# Shaping a minibinder for a DUF305 protein

Our target is a DUF305 domain-containing protein from Actinomycetes.

Target sequence: MKRSRGMRWAAIAAMVLTLATTSGCGDSPEIATDPDAASEGTTTTDDSGLPKPAPAFAAHFTDPIYEEVSNDLTPFGSDEGWDMLAIWDERRGELSPDSTVADVLEDDPAEFLATNELDDAVAVQSAGFTLLRLTGHIDEAGRQATLQALAQLQAIDGESSELKRQVQDLTSWTE

Starting binder, 64 residues: RPPGIFLKALLYHRELKKQSGKLSKEEMIRKYRDFYNKSVEDLNDPEIYRRFYEKYLRDLRSLQ

Co-folded model of the target and the binder:
């Protein structure tokens, strides 16, 4: 596979090749549907196929919506949320307690939120919950950005029970 | 399903829209189509990505 250094997703393609060689097929980016990849370094807590949450996440985000895989209104049930979590689970070694929502998004969350577009709000929502799930931590600026994303989603999609629960749980989050 | 393709589609779509002052709508649509065709080239079942393709293509067509 040829290297490409000019694009974020070229880095992912190179990472897949390099990690596929060193991580083998067991860490394939396609692995959300692959039980072997779902089990590497993570054990699902309830057989959802999602990466094992950090203990602090599991203790606080207890509602079934956080293990949902097919509901667009839930953090990991949207296509974007599922993708974000899967990518960063493979890159979990790059995360630390000091990592931020901006680090996971690889961009400024405020720039995403400024568009007031559904998919941009979903990306910020996904980054915030991915950081929380994988590390058990979230930066305060990132928590506020994620809450703003949820507010935008509520304005666009309506106040579902799923979005209300996410707002409640993230509002009450403390470290 | 292969992780990352929906997120890649979102990020590329955002990048194209940032260039709307430099690219015509037709150029953005062509670049997005080429991105999609490249992204599904190696997949056994490219139709699982049809929803994101149609969504972002429709958004680009609605610009201006």
């Amino acid at each position: 596979m040829k290297r490409s250094r000019g694009m974020r997703w070229a880095a992912i393609a190179a990472m897949v090749l390099t990690l596929a060689t060193t991580s083998g097929c067991g860490d394939s980016p396609e692995i959300a549907t692959d039980p072997d990849a779902a089990s590497e370094g993570t054990t699902t807590t309830d057989d959802s196929g999602l990466p094992k949450p950090a203990p602090a996440f599991a203790a606080h985000f207890t509602d079934p919506i956080y293990e949902e895989v097919s509901n667009d209104l839930t953090p990991f049930g949207s296509d974007e949320g599922w993708d974000m979590l899967a990518i960063w689970d493979e890159r979990r070694g790059e995360l630390s307690p000091d990592s931020t929502v901006a680090d996971v998004l690889e961009d400024d969350p405020a720039e995403f939120l400024a568009t007031n577009e559904l998919d941009d709000a979903v990306a910020v929502q996904s980054a915030g919950f991915t950081l929380l799930r994988l590390t058990g931590h979230i930066d305060e600026a990132g928590r506020q950005a994620t809450l703003q994303a949820l507010a935008q989603l509520q304005a666009i999609d309506g106040e579902s029970s799923e979005l209300k629960r996410q707002v409640q749980d993230l509002t009450s989050w403390t470290e | 399903r292969p992780p990352g393709i929906f997120l890649k589609a979102l990020l590329y779509h955002r990048e194209l829209k940032k260039q709307s002052g430099k690219l015509s709508k037709e150029e953005m649509i062509r670049k997005y189509r080429d991105f999609y065709n490249k992204s599904v080239e190696d997949l056994n079942d490219p139709e699982i990505y049809r929803r994101f393709y149609e969504k972002y293509l429709r958004d680009l067509r609605s610009l201006q």

Nothing here is measured in an experiment; every structure and every effect on binding is a computational prediction.

## Pro3Ser, Leu11Ala and Tyr56Arg

For Pro3Ser, Leu11Ala and Tyr56Arg, the affinity prediction is a decline from the starting design, our incumbent. In that design, binder Leu11 rests against target Phe112, binder Tyr56 lies against target Asp119 and hydrogen-bonds to it, and binder Pro3 only grazes the surface.

The variant has no reliable placement on the target, so we must reason from the old contacts. Alanine probably gives up hydrophobic contact with Phe112, and arginine, although its charge suits an aspartate, may not fit where the tyrosine ring does.

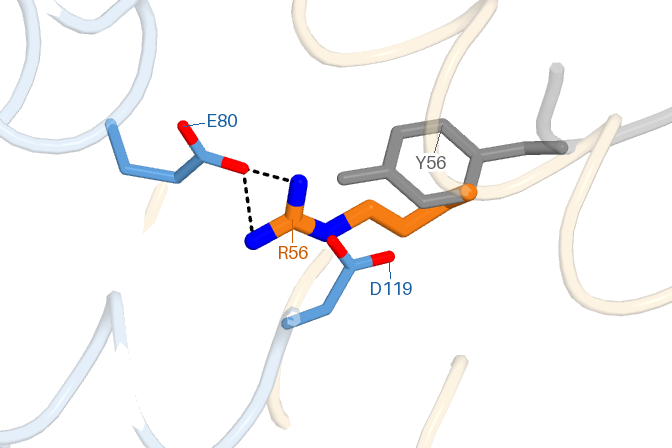
Binder Tyr56Arg near target Glu80 and Asp119, with the old side chain in gray, the new one in orange and target residues in blue. The close-ups each come from a single predicted structure, whose polar contacts are dashed; the text goes by what most predictions agree on, which may be fewer bonds.

## Ile5Phe, Leu10Gly and Arg14Phe

In the variant with Ile5Phe, Leu10Gly and Arg14Phe, predicted binding is diminished. All three sit in the binder's first helix. In the incumbent, the Ile5 backbone hydrogen-bonds to target Asp83, Leu10 lies against target Asp119 and Ala123, and Arg14 leans on target Phe112 while forming a salt bridge with Asp120.

No convincing complex emerges. Glycine removes a side chain and tends to loosen a helix, and phenylalanine cannot replace arginine's charge, so either could contribute.

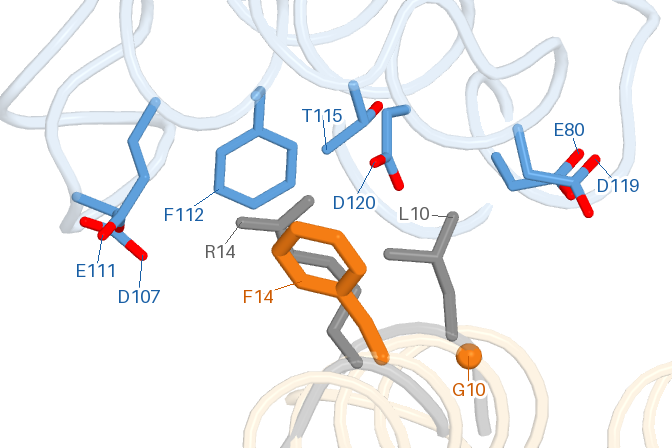
Binder Arg14Phe and Leu10Gly, overlaid on the incumbent's pose, near target Phe112, Asp119 and Asp120.

## Phe6His and Arg14Leu

Think of Phe6His with Arg14Leu as a predicted downgrade to binding. Binder Phe6, early in the first helix, sets its ring against target Asp79 and Asp83. Histidine offers a smaller, more polar ring, while leucine at binder position 14 cannot pair with target Asp120. The variant's position is uncertain, and we cannot divide the blame.

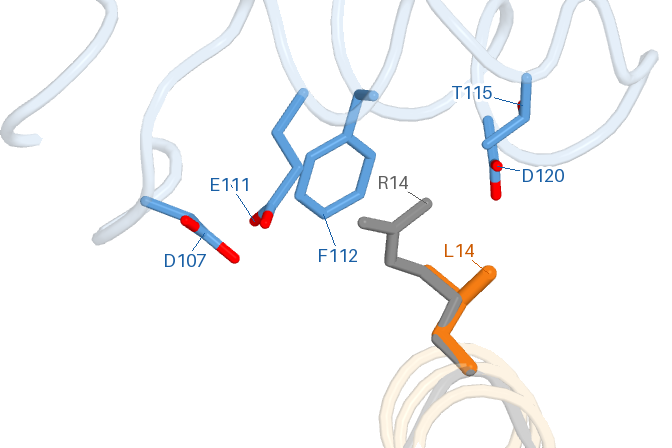
Binder Arg14Leu, overlaid on the incumbent's pose, near target Asp107, Phe112 and Asp120.

## Pro3Arg and Lys8Phe

With Pro3Arg and Lys8Phe, the binder is predicted to hold the target less tightly. Pro3, in the binder's opening loop, just brushes target Asp83 and Ala86, and Lys8, in its first helix, has no lasting partner. Yet the variant finds no dependable docking. The old contacts do not explain this, though exchanging a lysine for an aromatic ring may be awkward near an acidic surface.

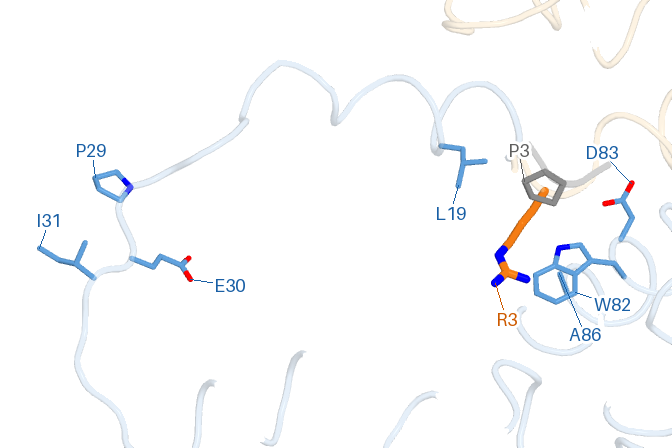
Binder Pro3Arg with target Trp82, Asp83 and Ala86.

## Pro3Arg and Phe52Leu

For Pro3Arg with Phe52Leu, the affinity prediction is a large improvement over the incumbent. The binder adopts a different pose, in which Arg3 lies against target Glu90 and forms a salt bridge that proline could not make. Position 52, in the binder's third helix, has no persistent target contact before or after.

It is tempting to credit the salt bridge, but we have just seen Pro3Arg lose alongside Lys8Phe. Leu52 may alter how the binder's helices settle together, or Phe8 may have masked a benefit. Both changes go forward in the new incumbent.

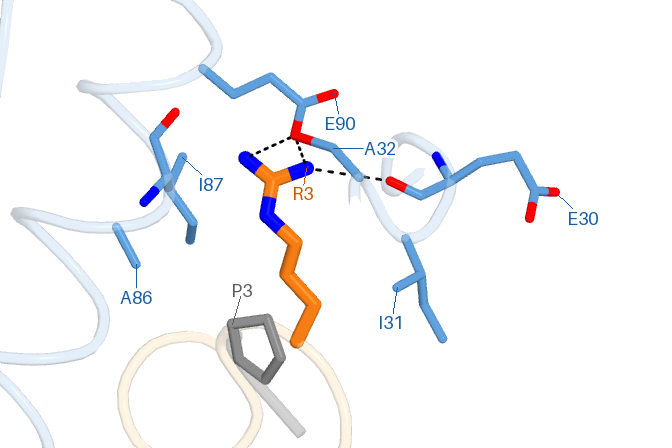
Binder Pro3Arg near target Ala86, Ile87 and Glu90, with the old binder overlaid on the new pose.

## Leu7Arg, Arg14Tyr and Lys55Asp

In the variant with Leu7Arg, Arg14Tyr and Lys55Asp, predicted binding is greatly diminished. In the incumbent, binder Leu7 nestles against target Asp83 and Met84, while binder Arg14 and Lys55 pair with target Asp120 and Asp119, respectively.

The variant cannot be placed reliably, and each change is a plausible cause. We put a charge at a hydrophobic contact, remove the charge facing Asp120, and turn attraction to Asp119 into likely repulsion.

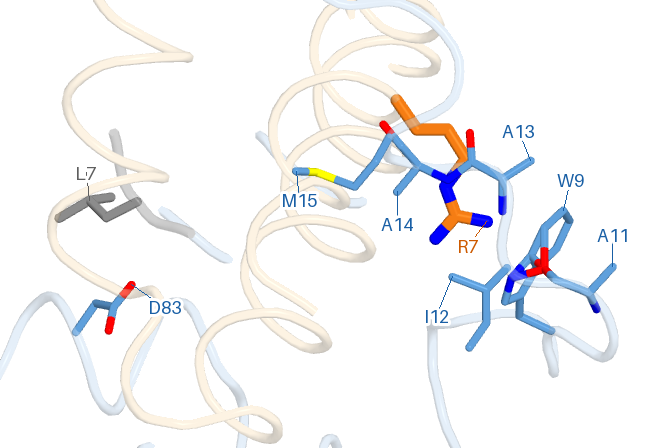
Binder Leu7Arg, overlaid on the incumbent's pose, near target Trp9, Ile12, Met15 and Asp83.

## Arg3Lys, Lys8Val and Tyr49Phe

Think of Arg3Lys, Lys8Val and Tyr49Phe as a major downgrade to modelled binding. No well-defined complex remains. Lysine keeps the charge of binder Arg3, though its shorter reach may suit target Glu90 less well. Binder Lys8 and Tyr49 have no stable target partners, so the contacts explain little. Valine's reluctance to form helices is another possible factor.

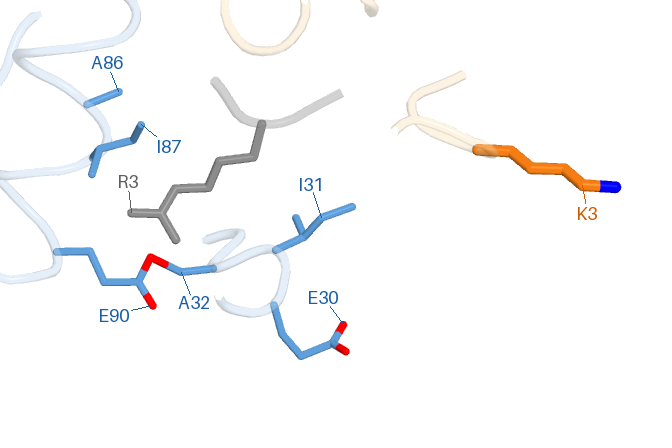
Binder Arg3Lys, overlaid on the incumbent's pose, near target Ala86, Ile87 and Glu90.

## Arg3Gly and Arg14Glu

With Arg3Gly and Arg14Glu, the binder is expected to bind far less tightly. Its placement becomes uncertain, and glycine has no side chain to offer target Glu90. The incumbent's Arg14 touches target Phe112, hydrogen-bonds to the Glu111 backbone and pairs with Asp120. Glutamate would bring a negative charge into that acidic patch, making repulsion a reasonable suspect.

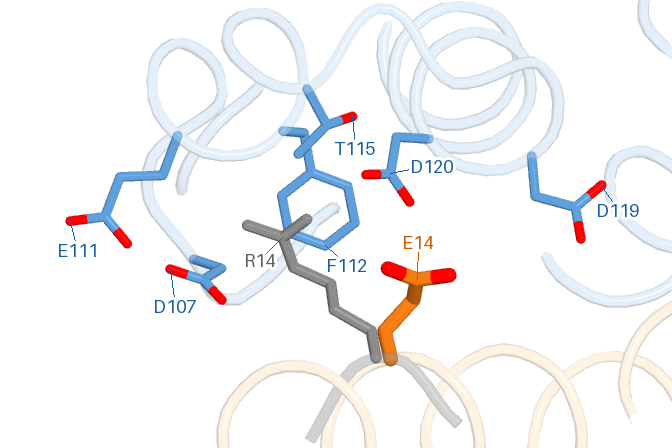
Binder Arg14Glu, overlaid on the incumbent's pose, near target Glu111, Phe112 and Asp120.

## Arg3Ile, Phe6Tyr and Val40Phe

For Arg3Ile, Phe6Tyr and Val40Phe, computed affinity shows a steep decline from the incumbent. Here we have a shifted pose to inspect. Binder Ile3 rests on target Trp82 and Ala86, and the Glu90 salt bridge is gone. Binder Tyr6 lies against target Asp79 and Asp83, where phenylalanine meets Asp79 and Glu80. Position 40, in the binder's second helix, stays out of the interface.

Elsewhere, binder Gly4 gains a backbone hydrogen bond to target Asp83, while binder Arg1 loses its bond to the target's Asp79 backbone. The new contacts apparently fail to repay the losses, although the bulky Phe40 could also disturb the fold.

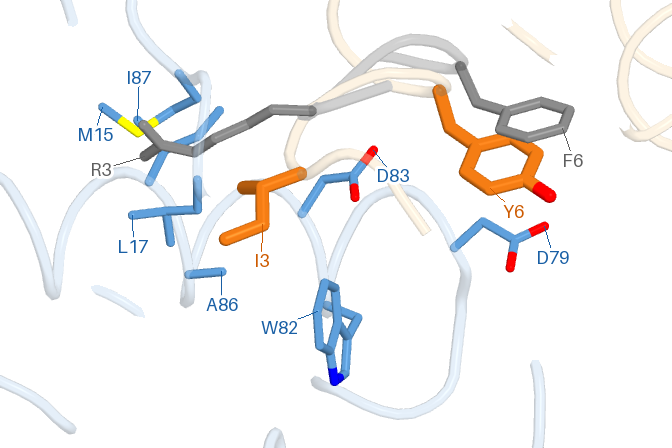
Binder Arg3Ile and Phe6Tyr near target Asp79, Trp82, Asp83 and Ala86, with the old binder overlaid on the new pose.

## Phe6His and Arg50Leu

In the variant with Phe6His and Arg50Leu, modelled binding is diminished. Binder His6 keeps the backbone hydrogen bond to target Asp83 and still touches Asp79, but no longer Glu80. Binder position 50 has no regular partner either way.

As the pose shifts, binder Arg14 settles against target Asp120, but binder Arg1 loses its salt bridges to target Asp79 and Asp83 and its bond to the Asp79 backbone. Phe6 may help position the opening loop, though removing Arg50 also makes the binder less positive.

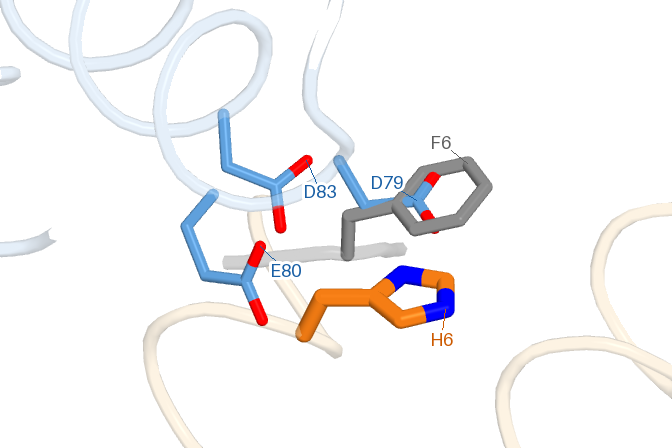
Binder Phe6His with target Asp79, Glu80 and Asp83.

## Arg1Tyr and Arg14Val

Think of Arg1Tyr with Arg14Val as a severe downgrade to predicted binding. In the incumbent, binder Arg1 lies on target Trp82 and pairs with Asp79 and Asp83. Binder Arg14 does something similar at target Phe112 and Asp120. Arginine suits such sites because it can lie along an aromatic ring while offering charge to an acid. Neither replacement is charged, which may be why no credible complex appears.

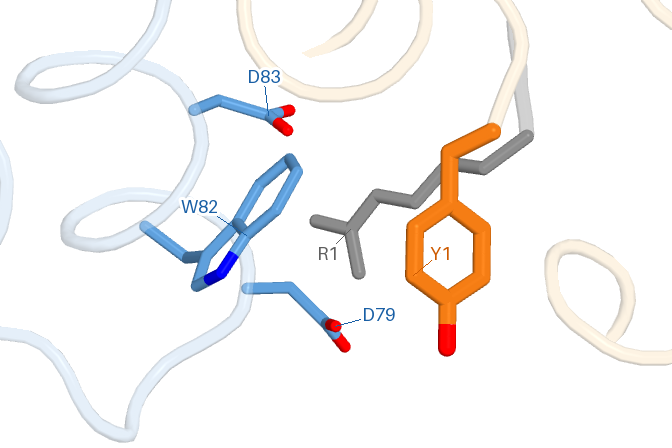
Binder Arg1Tyr, overlaid on the incumbent's pose, near target Asp79, Trp82 and Asp83.

## Gly4Asn and Leu57Phe

With Gly4Asn and Leu57Phe, the binder is predicted to bind much less tightly. Binder Gly4 only skims target Asp83 and Ile87, and Leu57, in the binder's third helix, makes no sustained target contact. The contacts therefore do not explain why the docking becomes unreliable. Perhaps glycine permits a particular turn into the first helix, or phenylalanine crowds the fold.

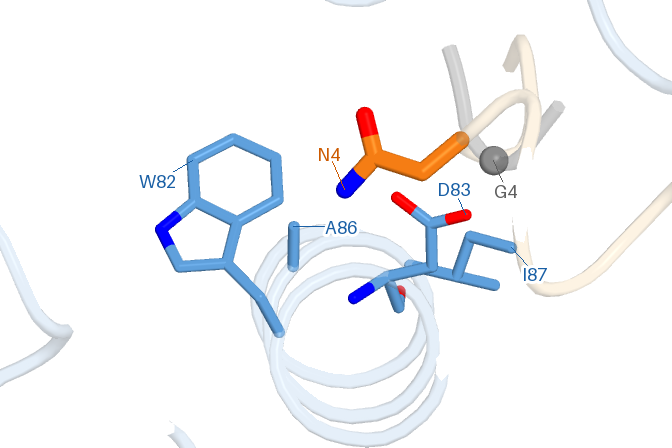
Binder Gly4Asn, overlaid on the incumbent's pose, near target Trp82, Asp83 and Ile87.

## Arg3Pro, Lys31Arg and Phe35Tyr

For Arg3Pro, Lys31Arg and Phe35Tyr, the affinity prediction is an improvement over the incumbent. The pose is different again. Binder position 3 returns to proline and gives up target Glu90, so that salt bridge is dispensable here.

In the binder's second helix, Arg31 hydrogen-bonds to the backbone of target Val16, where lysine has no lasting contact. Arginine's longer reach and additional hydrogen-bond donors may make that possible. Binder position 35 does not engage the target with either ring, but an indirect effect remains possible. All three changes go forward in the new incumbent.

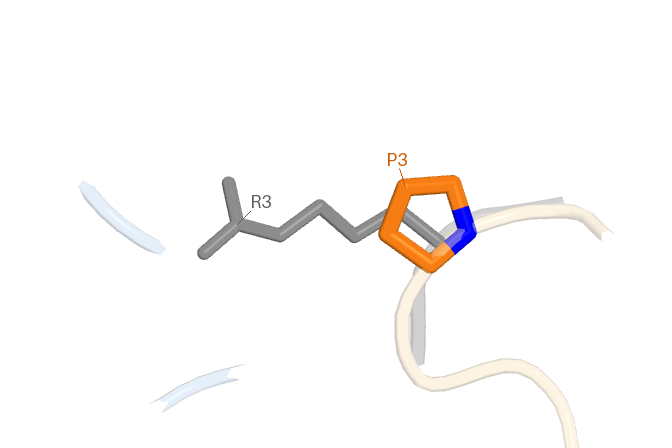
Binder Arg3Pro, with the old binder overlaid on the new pose and no target residue near enough to draw.

## Leu7Phe and Tyr49Phe

In the variant with Leu7Phe and Tyr49Phe, predicted binding is sharply diminished. Binder Phe7 keeps leucine's backbone hydrogen bond to target Asp83, still rests against Asp83 and Met84, and now reaches Ala123 too. Binder position 49 remains outside the interface.

So added contact does not ensure a better prediction, and the contacts alone cannot explain this one. The rigid ring may fit less comfortably than leucine, or the Tyr49 hydroxyl may matter within the binder. Notice that Tyr49Phe also belongs to an earlier heavy loss.

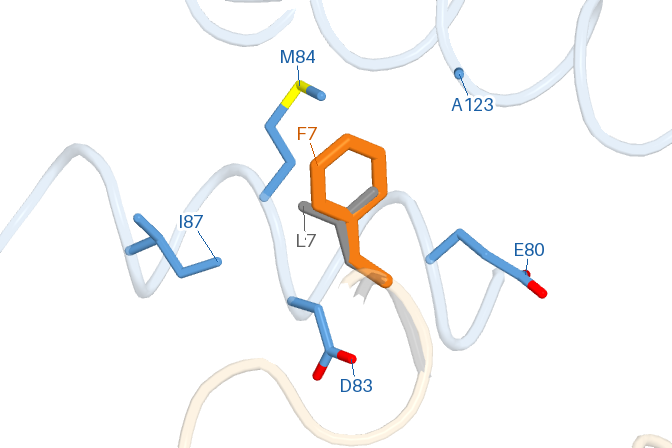
Binder Leu7Phe near target Asp83, Met84 and Ala123, with the old binder overlaid on the new pose.

## Met28Lys, Leu43Ile and Arg50Lys

Think of Met28Lys, Leu43Ile and Arg50Lys as roughly neutral for predicted binding. They sit in the binder's second helix, a loop and the third helix, respectively, and none holds a target contact before or after. That probably explains the tolerance, along with the conservative chemistry at 43 and 50. The pose shifts, and we keep the incumbent.

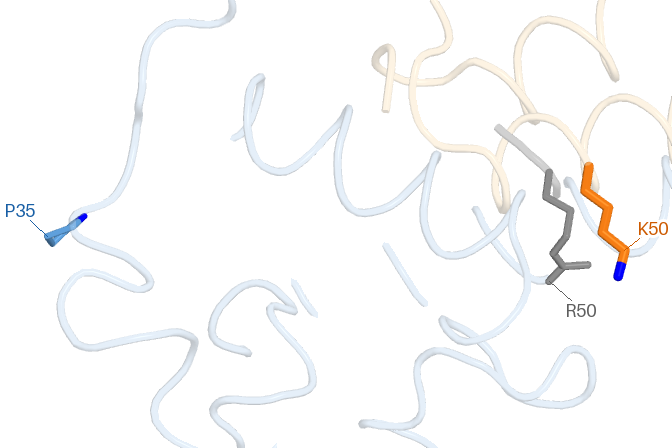
Binder Arg50Lys with target Pro35.

## Arg30Asn and Lys55Arg

With Arg30Asn and Lys55Arg, the binder is predicted to bind about as tightly. Binder Asn30 gives up only a glancing contact with target Asp27. Despite a shift in pose, binder Arg55 keeps lysine's salt bridges to target Glu80 and Asp119, suggesting that either positive side chain serves here. Neither change is carried forward.

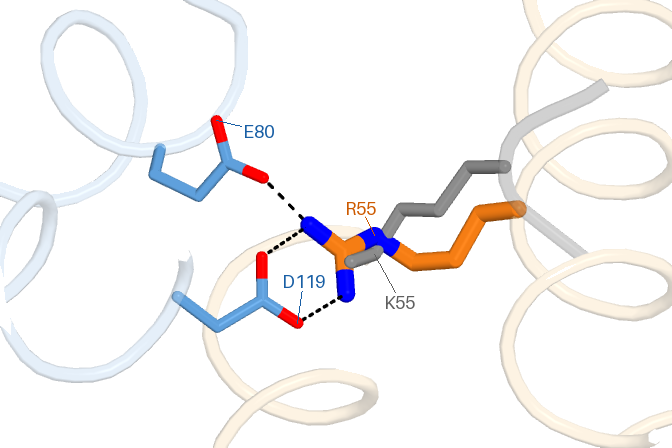
Binder Lys55Arg with target Glu80 and Asp119.

## Glu27Asp, Tyr36Lys and Tyr56Leu

For Glu27Asp, Tyr36Lys and Tyr56Leu, computed affinity shows a large decline from the incumbent. Binder Glu27 only brushes target Ala20, and in this incumbent neither binder tyrosine consistently meets the target. Direct contacts thus say little about why the variant has no trustworthy placement. Removing aromatic rings from the second and third helices may weaken the binder's own structure.

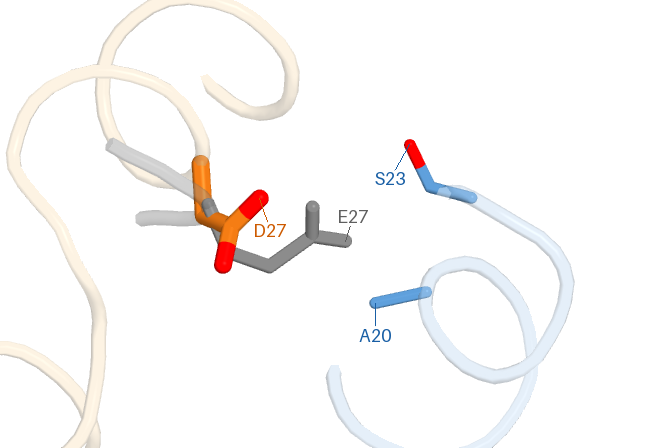
Binder Glu27Asp, overlaid on the incumbent's pose, near target Ala20 and Ser23.

## Glu27Ser, Arg30Lys and Asp59Glu

In the variant with Glu27Ser, Arg30Lys and Asp59Glu, modelled binding is greatly diminished. No clear docking emerges. The incumbent's Glu27 and Arg30 make only marginal contacts, while its Asp59 sits near the like charge of target Asp119. A longer glutamate might worsen that repulsion. Alternatively, since both variants that replace binder Glu27 fall heavily, it may have a role the contacts do not reveal.

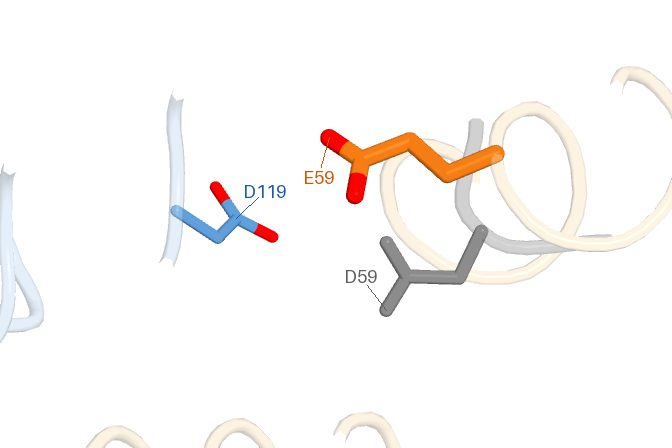
Binder Asp59Glu, overlaid on the incumbent's pose, near target Asp119.

## Lys31Arg, Phe35Tyr and Phe52Leu together

The best design overall carries Lys31Arg, Phe35Tyr and Phe52Leu, with position 3 back at its original proline. It is predicted to bind far better than the start, through a confidently modelled interface.

Final sequence: RPPGIFLKALLYHRELKKQSGKLSKEEMIRRYRDYYNKSVEDLNDPEIYRRLYEKYLRDLRSLQ

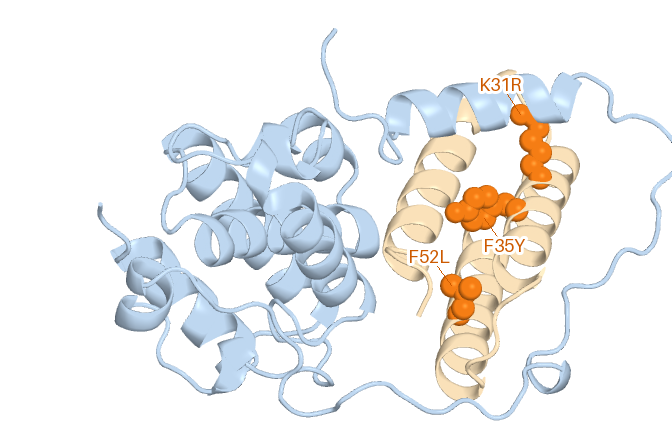
The final complex, with the target in pale blue, the binder in pale orange and the side chains that differ from the start as orange spheres.

So what does this target want? The predictions favor positive side chains facing its acidic patches. Binder Arg1 pairs with target Asp79 and Asp83 beside Trp82, and binder Arg14 pairs with target Asp107 and Asp120 beside Phe112. Binder Lys17 meets target Glu117, binder Arg51 meets target Asp79, and lysine or arginine at binder position 55 bridges target Glu80 and Asp119.

They also favor a first helix whose backbone at positions 5 to 7 hydrogen-bonds to target Asp83, as suits an aspartate at a helix's amino end. That helix presents hydrophobic Phe6, Leu7, Leu10 and Leu11, with Leu7 on target Met84 and Leu11 among target Trp9, Ile12 and Phe112. Binder Tyr12 covers target Ile12 and Val16, and binder Arg31 reaches the Val16 backbone.

The predictions disfavor variants that remove the arginines at binder positions 1 and 14, face acid with acid, or reshape that hydrophobic face. They also counsel care at binder Gly4, Glu27 and Tyr49, despite little direct contact. Because every variant combines changes, these preferences remain inferences about the individual positions.